A minibinder for a NIPSNAP domain

A tryptophan stood out at this site, set in a helix between an aromatic pocket and a surface rich in alanine. It belonged to our target, a NIPSNAP domain-containing protein from Pseudomonadota. Every structure and binding effect you will meet here was predicted by computer, and none was measured at the bench.

The target sequence: MTLDHRWLHGAAFAALVLVTTLANATAATPAPEVAEHDDGTRSASIQQLRIYRVHPGNEQAFHDRFRDHALRIMARHGFDVLATWETESEGLTEFAYLLEWPDTETMQARWADFMADEEWAAIKRETGQRHGRFVDGIEDRTLRPTPYSPRSRFLPAD

The starting binder, 65 residues long: MSEEEEEEKFSEILTDRYVEKKKIIKEFEKKNPGNKEAQELAAKLKELIAKFFMESMYKHGLGYI

Modelled complex:
Amino acid sequence: MTLDHRWLHGAAFAALVLVTTLANATAATPAPEVAEHDDGTRSASIQQLRIYRVHPGNEQAFHDRFRDHALRIMARHGFDVLATWETESEGLTEFAYLLEWPDTETMQARWADFMADEEWAAIKRETGQRHGRFVDGIEDRTLRPTPYSPRSRFLPAD
Amino acid sequence: MSEEEEEEKFSEILTDRYVEKKKIIKEFEKKNPGNKEAQELAAKLKELIAKFFMESMYKHGLGYI
């Protein structure tokens, strides 16, 4: 059963309340309608879509590095990679992957730790010296499910 | 030094600063076991330095893997 109703979509953005404030609200003060909202921590997740323009000529090297190294190092840092895709646009290879996060703060913290990972830094250096540039550009979008999305998260709550 | 080498060096500087700040915060946590206010401050500081590090990386075109 989905929690989302189309007609509540715009109001939900304006009325979000964090879980910690809900704990305070149990102190006998009825929560105002504006105070009830998606807190983003327990009832909803966010997704992150990244799309890379792969440098021409390095398609295989890019996939080898992502498959053999990036995925396991990301897992070590608590990344939840839901899916990866390849497509072609105007003769250029694009690589897309979808991540799921419990909230923006967790996303930023785990990305920071991944980008600071010493093994990953060494792999990027070695492969960059061998093959040159892997990526010519990136789109990075944080996604929030709409109220009518069939799913508001893909992975079970912990 | 090539543009690629300059980007790599700057990325290392940003990363080293992040790691050092995180180490300082962890040491503060260790010196204040059981202090709820200190632990909450440390958690917020960790969030802030991670945000700053990643925003700096993206601002300088270094957010690729």
């Amino acid at each position: 059963m989905t929690l989302d109703h189309r007609w509540l979509h715009g109001a939900a953005f304006a009325a979000l309340v964090l879980v910690t404030t809900l704990a305070n609200a149990t102190a006998a003060t009825p929560a105002p309608e504006v105070a009830e909202h998606d807190d983003g921590t327990r009832s909803a997740s966010i997704q992150q879509l990244r799309i890379y323009r792969v440098h021409p000529g390095n398609e295989q090297a890019f996939h080898d590095r992502f498959r053999d190294h990036a995925l396991r190092i990301m897992a070590r840092h608590g990344f939840d990679v839901l899916a990866t895709w390849e497509t072609e646009s105007e003769g250029l290879t694009e690589f897309a992957y979808l991540l799921e996060w419990p909230d923006t703060e967790t996303m930023q913290a785990r990305w920071a730790d991944f980008m600071a990972d010493e093994e990953w830094a060494a792999i990027k250096r070695e492969t960059g010296q061998r093959h040159g540039r892997f990526v010519d550009g990136i789109e990075d979008r944080t996604l929030r499910p709409t109220p009518y999305s069939p799913r508001s998260r893909f992975l079970p709550a912990d | 030094m090539s543009e690629e080498e300059e980007e790599e060096k700057f990325s290392e500087i940003l990363t080293d600063r992040y790691v050092e700040k995180k180490k300082i915060i962890k040491e503060f946590e260790k010196k204040n076991p059981g202090n709820k206010e200190a632990q909450e401050l440390a958690a917020k500081l960790k969030e802030l330095i991670a945000k700053f590090f990643m925003e700096s990386m993206y601002k300088h075109g270094l957010g690729y893997i």

The binder's first helix ran past target Asp113, Ala116 and Arg125. Its second helix met the tryptophan, Trp111, and its tail reached into the pocket. Each mutant carried one change to the binder and was compared with the parent sequence, meaning the best design up to that point.

1. We began with p.Glu12Lys, in the first helix, where the glutamate formed a salt bridge with target Arg125. The change was predicted to be neutral, and the parent sequence stayed. Lysine found no steady partner, which suggested that the bridge had contributed little.

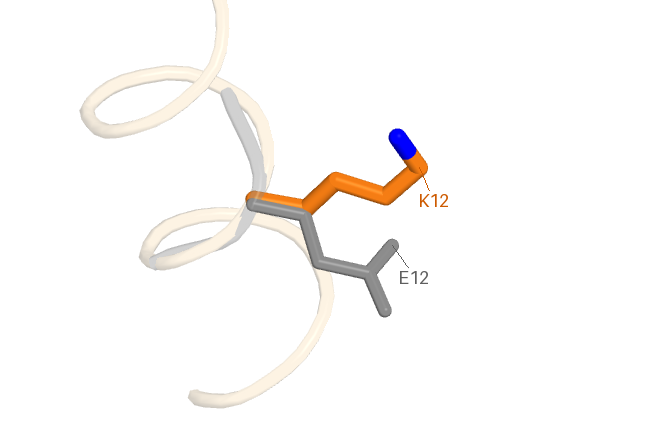
The p.Glu12Lys change, with the old side chain gray and the new one orange; target residues, blue in these close-ups, are too distant to appear here. These views use one predicted model apiece and draw its polar contacts as dashes; the text counts only contacts that most of the models share.

2. Farther along that helix, p.Val19Pro replaced a valine that only grazed target Ala116. Predicted affinity fell steeply. The model could not place this mutant reliably, probably because proline, lacking a backbone amide hydrogen, disturbed the helix.

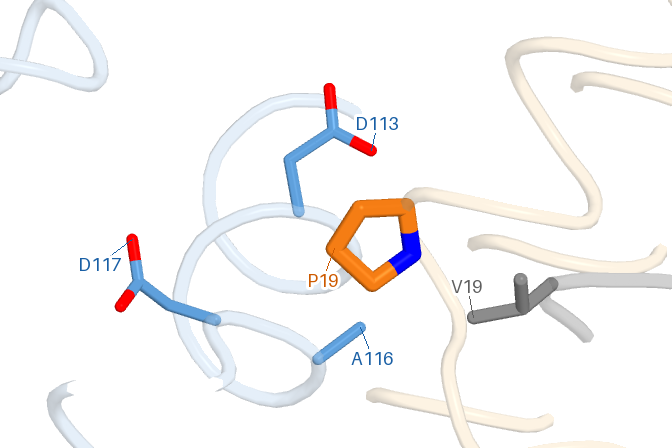
The p.Val19Pro mutant laid onto the parent's pose, near target Asp113, Ala116 and Asp117.

3. With p.Thr15Leu, we came to a first-helix threonine resting against target Ala116. This change was predicted to be strongly deleterious. Leucine still touched Ala116, so the contacts alone did not explain it, but the larger side chain may have held the helix away from the target.

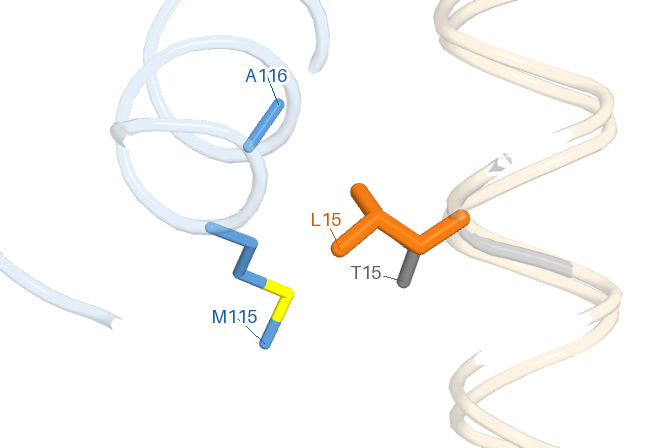
The p.Thr15Leu change beside target Met115 and Ala116.

4. Near the start of the helix, p.Glu8Pro removed another glutamate paired with target Arg125. By the model, the mutant was less likely to bind. Proline made no lasting contact, the binder shifted, and its Ala50 left target Ala109. Either the missing bridge or a distorted helix could have been responsible.

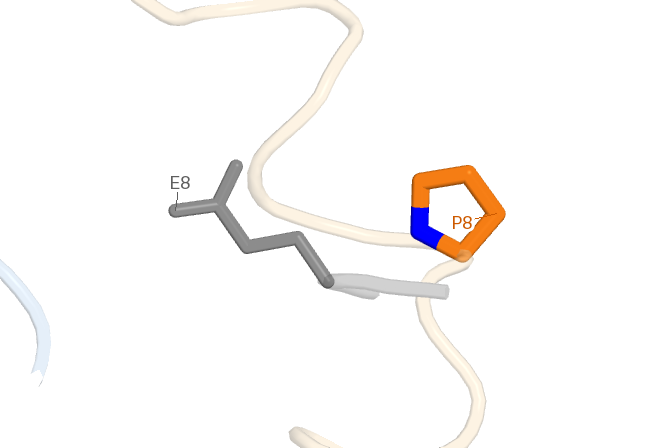
The p.Glu8Pro change, with no target residue near enough to draw.

5. In the second helix, p.Met54Arg altered a methionine nestled against target Trp111, Ala112 and Met115. It was predicted to diminish binding severely, and no dependable pose emerged. That greasy surface presumably offered little to compensate for burying a charge.

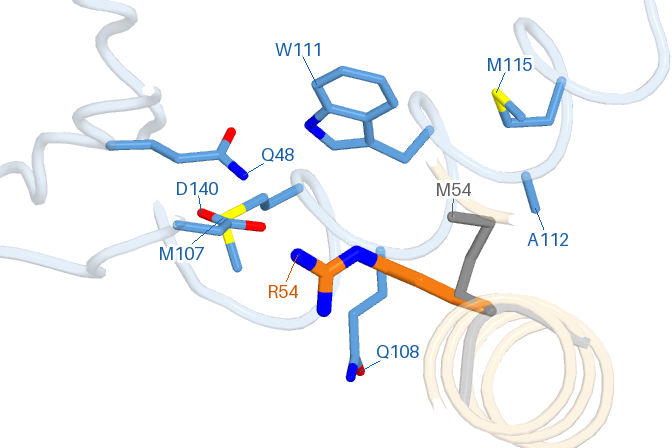
The p.Met54Arg mutant laid onto the parent's pose, among target residues including Trp111, Ala112, Met115 and Asp140.

6. We returned to the binder's Glu8 and its bridge to target Arg125 with p.Glu8Ser. Predicted affinity hardly moved. The pose shifted and serine held no steady contact, so the bridge looked dispensable. That made backbone strain the likelier explanation for the proline result.

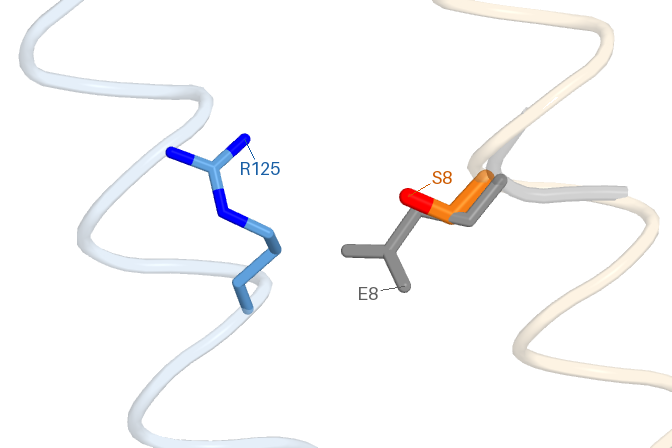
The p.Glu8Ser change near target Arg125.

7. The change p.Tyr58Asp concerned a second-helix tyrosine that hydrogen-bonded to Arg50 and Asp140 on the target's strands. It was predicted to be neutral. Those bonds disappeared and the aspartate sat near the like-charged Asp140, in a shifted pose. The contacts did not reveal why this cost so little.

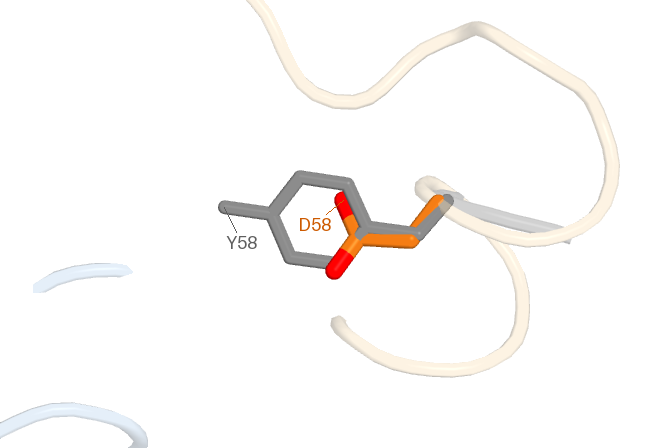
The p.Tyr58Asp change, shown without neighboring target residues.

8. Back in the first helix, p.Lys22Gln took the charge off a lysine that formed a salt bridge with target Asp113. Predicted affinity fell. Glutamine merely brushed the aspartate, suggesting that this charge pair, unlike those at Arg125, helped hold the binder in place.

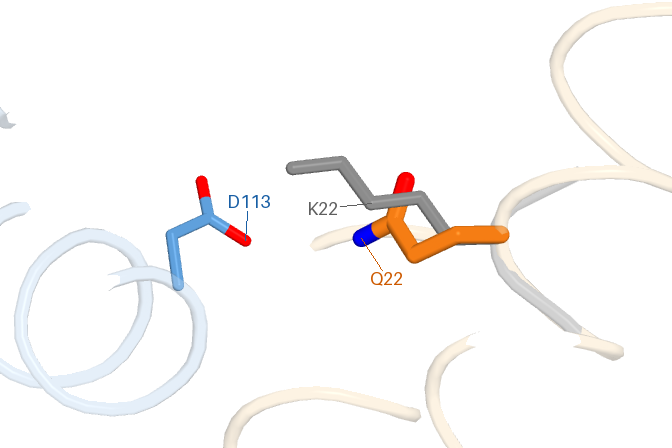
The p.Lys22Gln change opposite target Asp113.

9. Next, p.Met54Pro revisited the methionine lying on target Trp111, Ala112 and Met115. The mutant was far less likely to bind, by the model, which gave it no trustworthy pose. Proline probably both bent the helix and gave up the long nonpolar side chain that arginine had also failed to replace.

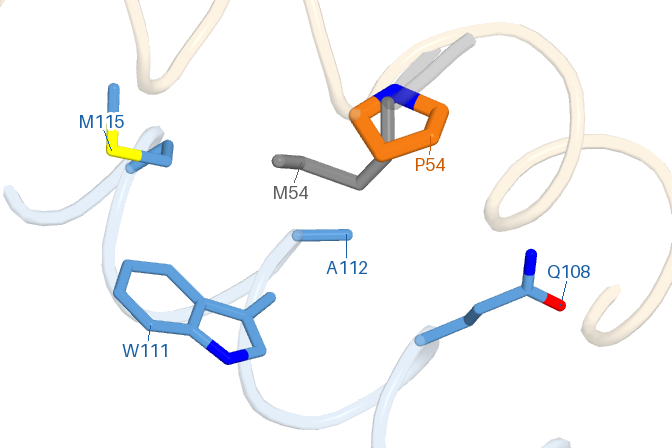
The p.Met54Pro mutant laid onto the parent's pose, facing target Gln108, Trp111, Ala112 and Met115.

10. With p.Glu12Asp, we shortened one of the acids bridging to target Arg125. Predicted binding was essentially unchanged. Aspartate scarcely reached the arginine, which agreed with the lysine mutant: this position seemed to need neither the bridge nor a particular charge.

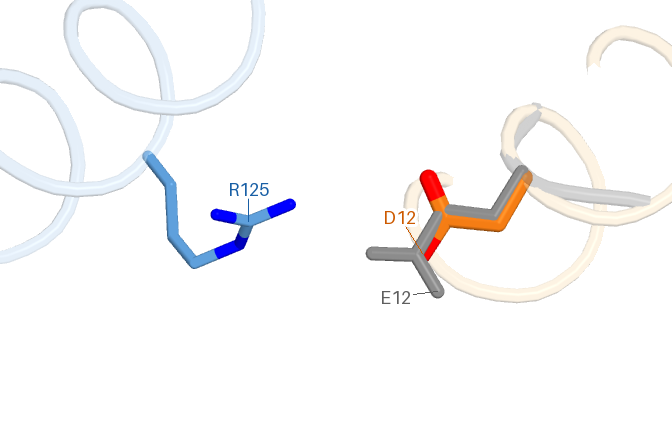
The p.Glu12Asp change near target Arg125.

11. At the tip of the tail, p.Ile65Gly removed a side chain tucked among target Tyr52, Phe66, Trp111, Phe114 and Trp120, from a residue whose backbone hydrogen-bonded to target Arg65. The change was predicted to be deleterious. Glycine made only a backbone hydrogen bond to Tyr52, and leaving the aromatic pocket empty was the likely cost.

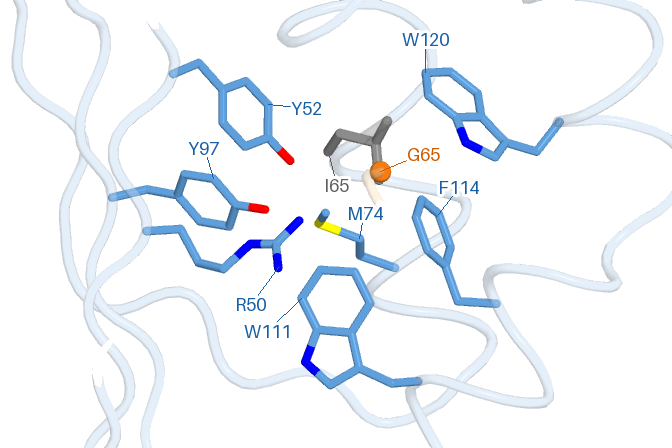
The p.Ile65Gly change among target residues including Tyr52, Trp111, Phe114 and Trp120.

12. The tyrosine bonded to target Arg50 and Asp140 came up again in p.Tyr58Lys. Predicted affinity stayed about level. The binder moved, and lysine settled on no partner. With either charge tolerated here, the tyrosine's hydrogen bonds appeared to be optional.

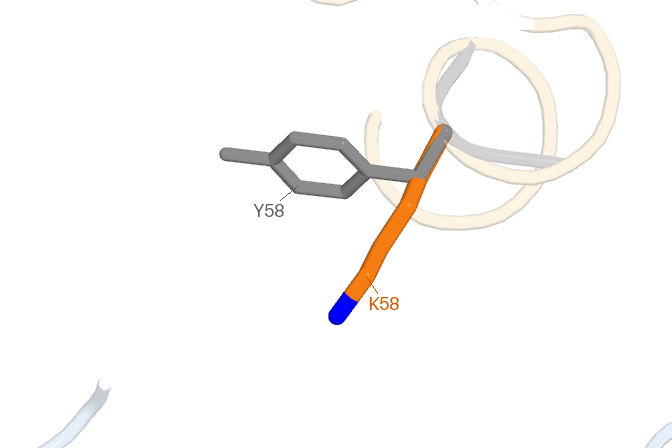
The p.Tyr58Lys change, with no target residue within drawing range.

13. In p.Lys51Gln, the residue replaced was a second-helix lysine leaning on target Gln108. The effect was predicted to be neutral. Glutamine leaned on the same residue, so the contact probably relied on the side chain's length more than its charge.

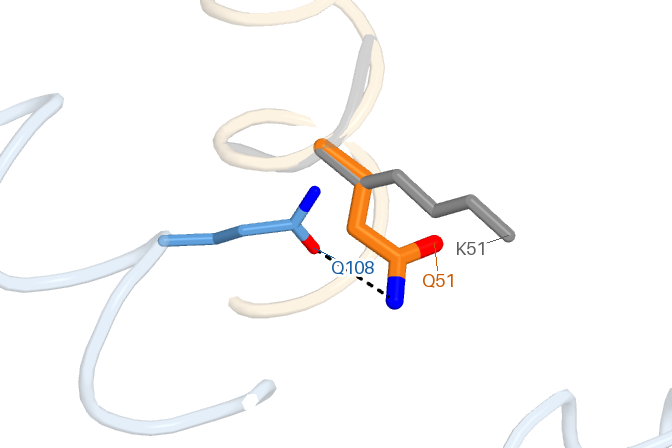
The p.Lys51Gln change against target Gln108.

14. Next door, p.Ala50Leu enlarged an alanine that sat against target Ala109. Here predicted affinity dropped sharply, and the model found no convincing arrangement of the complex. Two facing alanines let helices come very close, and there was probably no room for leucine.

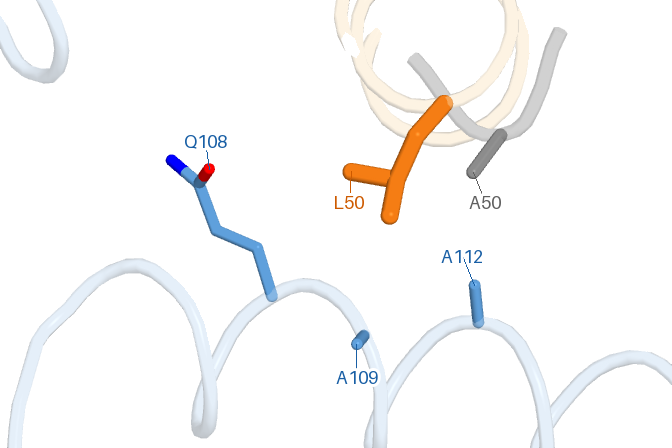
The p.Ala50Leu change near target Gln108, Ala109 and Ala112.

15. One turn earlier, p.Glu47Val replaced a glutamate lying against target Glu105. The mutant was about as likely to bind as the parent sequence, by the model. Valine kept the contact, and separating the two acids brought no evident gain, perhaps because water already screened them.

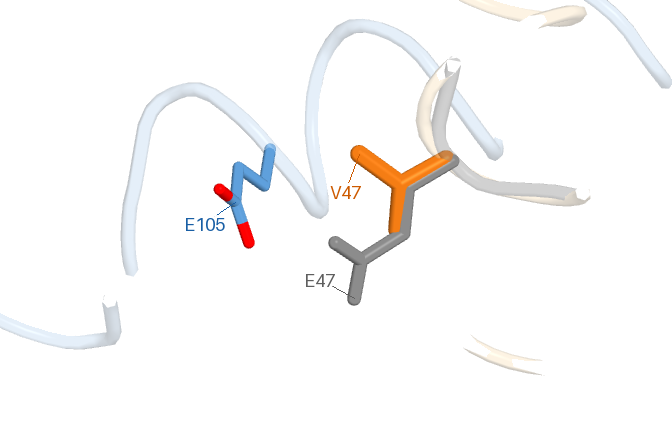
The p.Glu47Val change beside target Glu105.

16. Near the binder's amino terminus, p.Glu4Lys reversed the charge of a residue that just skimmed target Gly132 and Arg133. This was predicted to be neutral. The pose shifted and lysine had no stable contact, apparently leaving little to lose at this edge. The starting design was still the parent sequence.

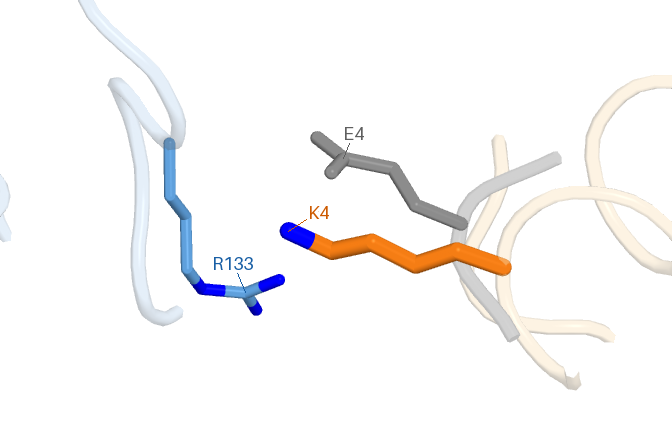
The p.Glu4Lys change near target Arg133.

17. With p.Thr15Ala, we returned to the threonine resting on target Ala116. The change was predicted to boost binding, and the mutant became the parent sequence. Alanine kept that contact while the binder repositioned. Binder Glu8 gained packing and a salt bridge with target Lys124, and binder Glu12 met target Ala121, though binder Ala50 left target Ala109. Taken with the leucine result, this suggested that a smaller side chain let the helix seat better. Alanine's preference for helices may also have helped.

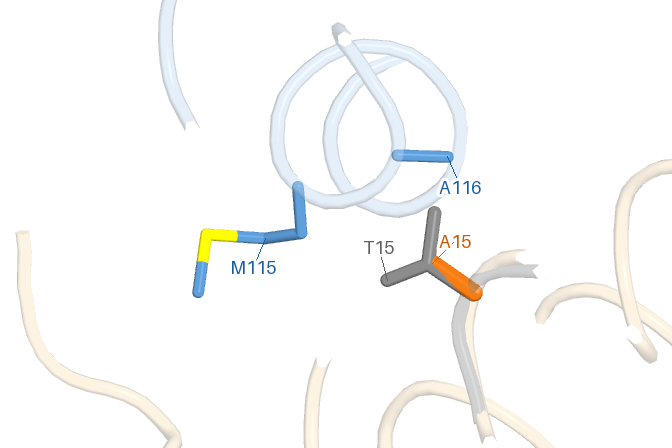
The p.Thr15Ala change beside target Met115 and Ala116.

18. On that background, p.Glu8Arg replaced a glutamate now lying against target Lys124 and Arg125 and bridging to the lysine. Predicted affinity rose, and this change was kept too. Arginine packed against both residues despite the like charge of Arg125, while the pose shifted and binder Glu12 lost target Ala121. Charge pairing could not explain the gain. A long, helix-friendly side chain may simply have fitted well, consistent with serine's indifference and proline's penalty.

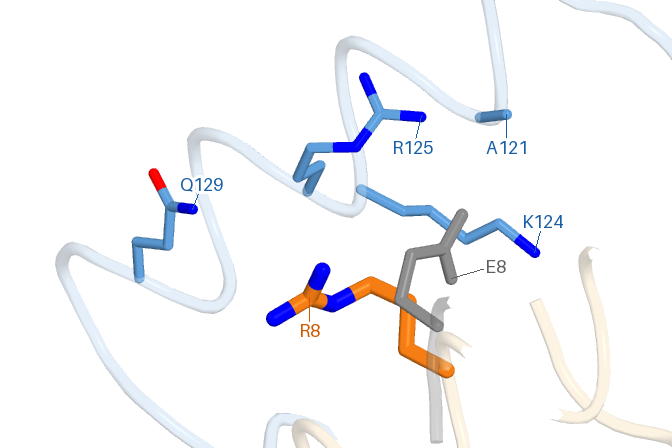
The p.Glu8Arg change near target Ala121, Lys124, Arg125 and Gln129.

The best design overall was therefore p.Glu8Arg/p.Thr15Ala. By the model, it was far more likely to bind than the starting design, and its interface was predicted with confidence.

The final sequence: MSEEEEERKFSEILADRYVEKKKIIKEFEKKNPGNKEAQELAAKLKELIAKFFMESMYKHGLGYI

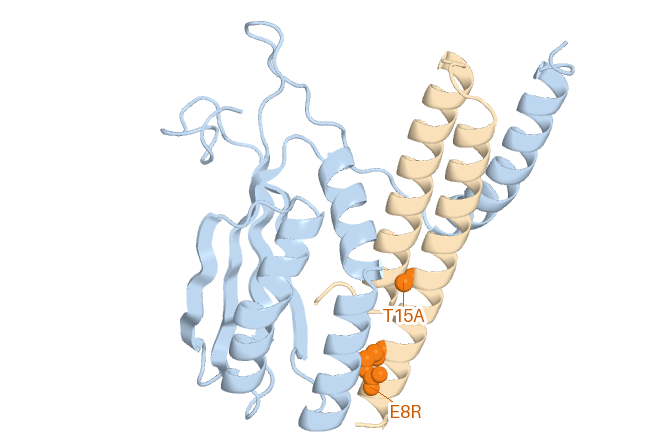
The whole final complex, with the target pale blue, the binder pale orange and the side chains that differ from the start as orange spheres.

So what did this target want? The predictions favored a nonpolar core, with binder Met54 on target Trp111, Ala112 and Met115, and binder Ile65 filling the aromatic pocket. They favored small side chains opposite the target's alanines, namely alanine at binder positions 15 and 50, although the latter's contact with Ala109 did not persist. They also favored a positive charge at binder position 22, facing target Asp113, and arginine at position 8, at least alongside Ala15. Binder Tyr18, Phe53 and Tyr64 packed against the target in both the starting and final designs, but were never varied.

Binder positions 4, 12, 47, 51 and 58 tolerated the changes tried, even where a salt bridge or hydrogen bond was lost. What the predictions argued against was proline within the helices, bulk at positions 15 and 50, a charge at 54, loss of the charge at 22, and an empty pocket at the tail.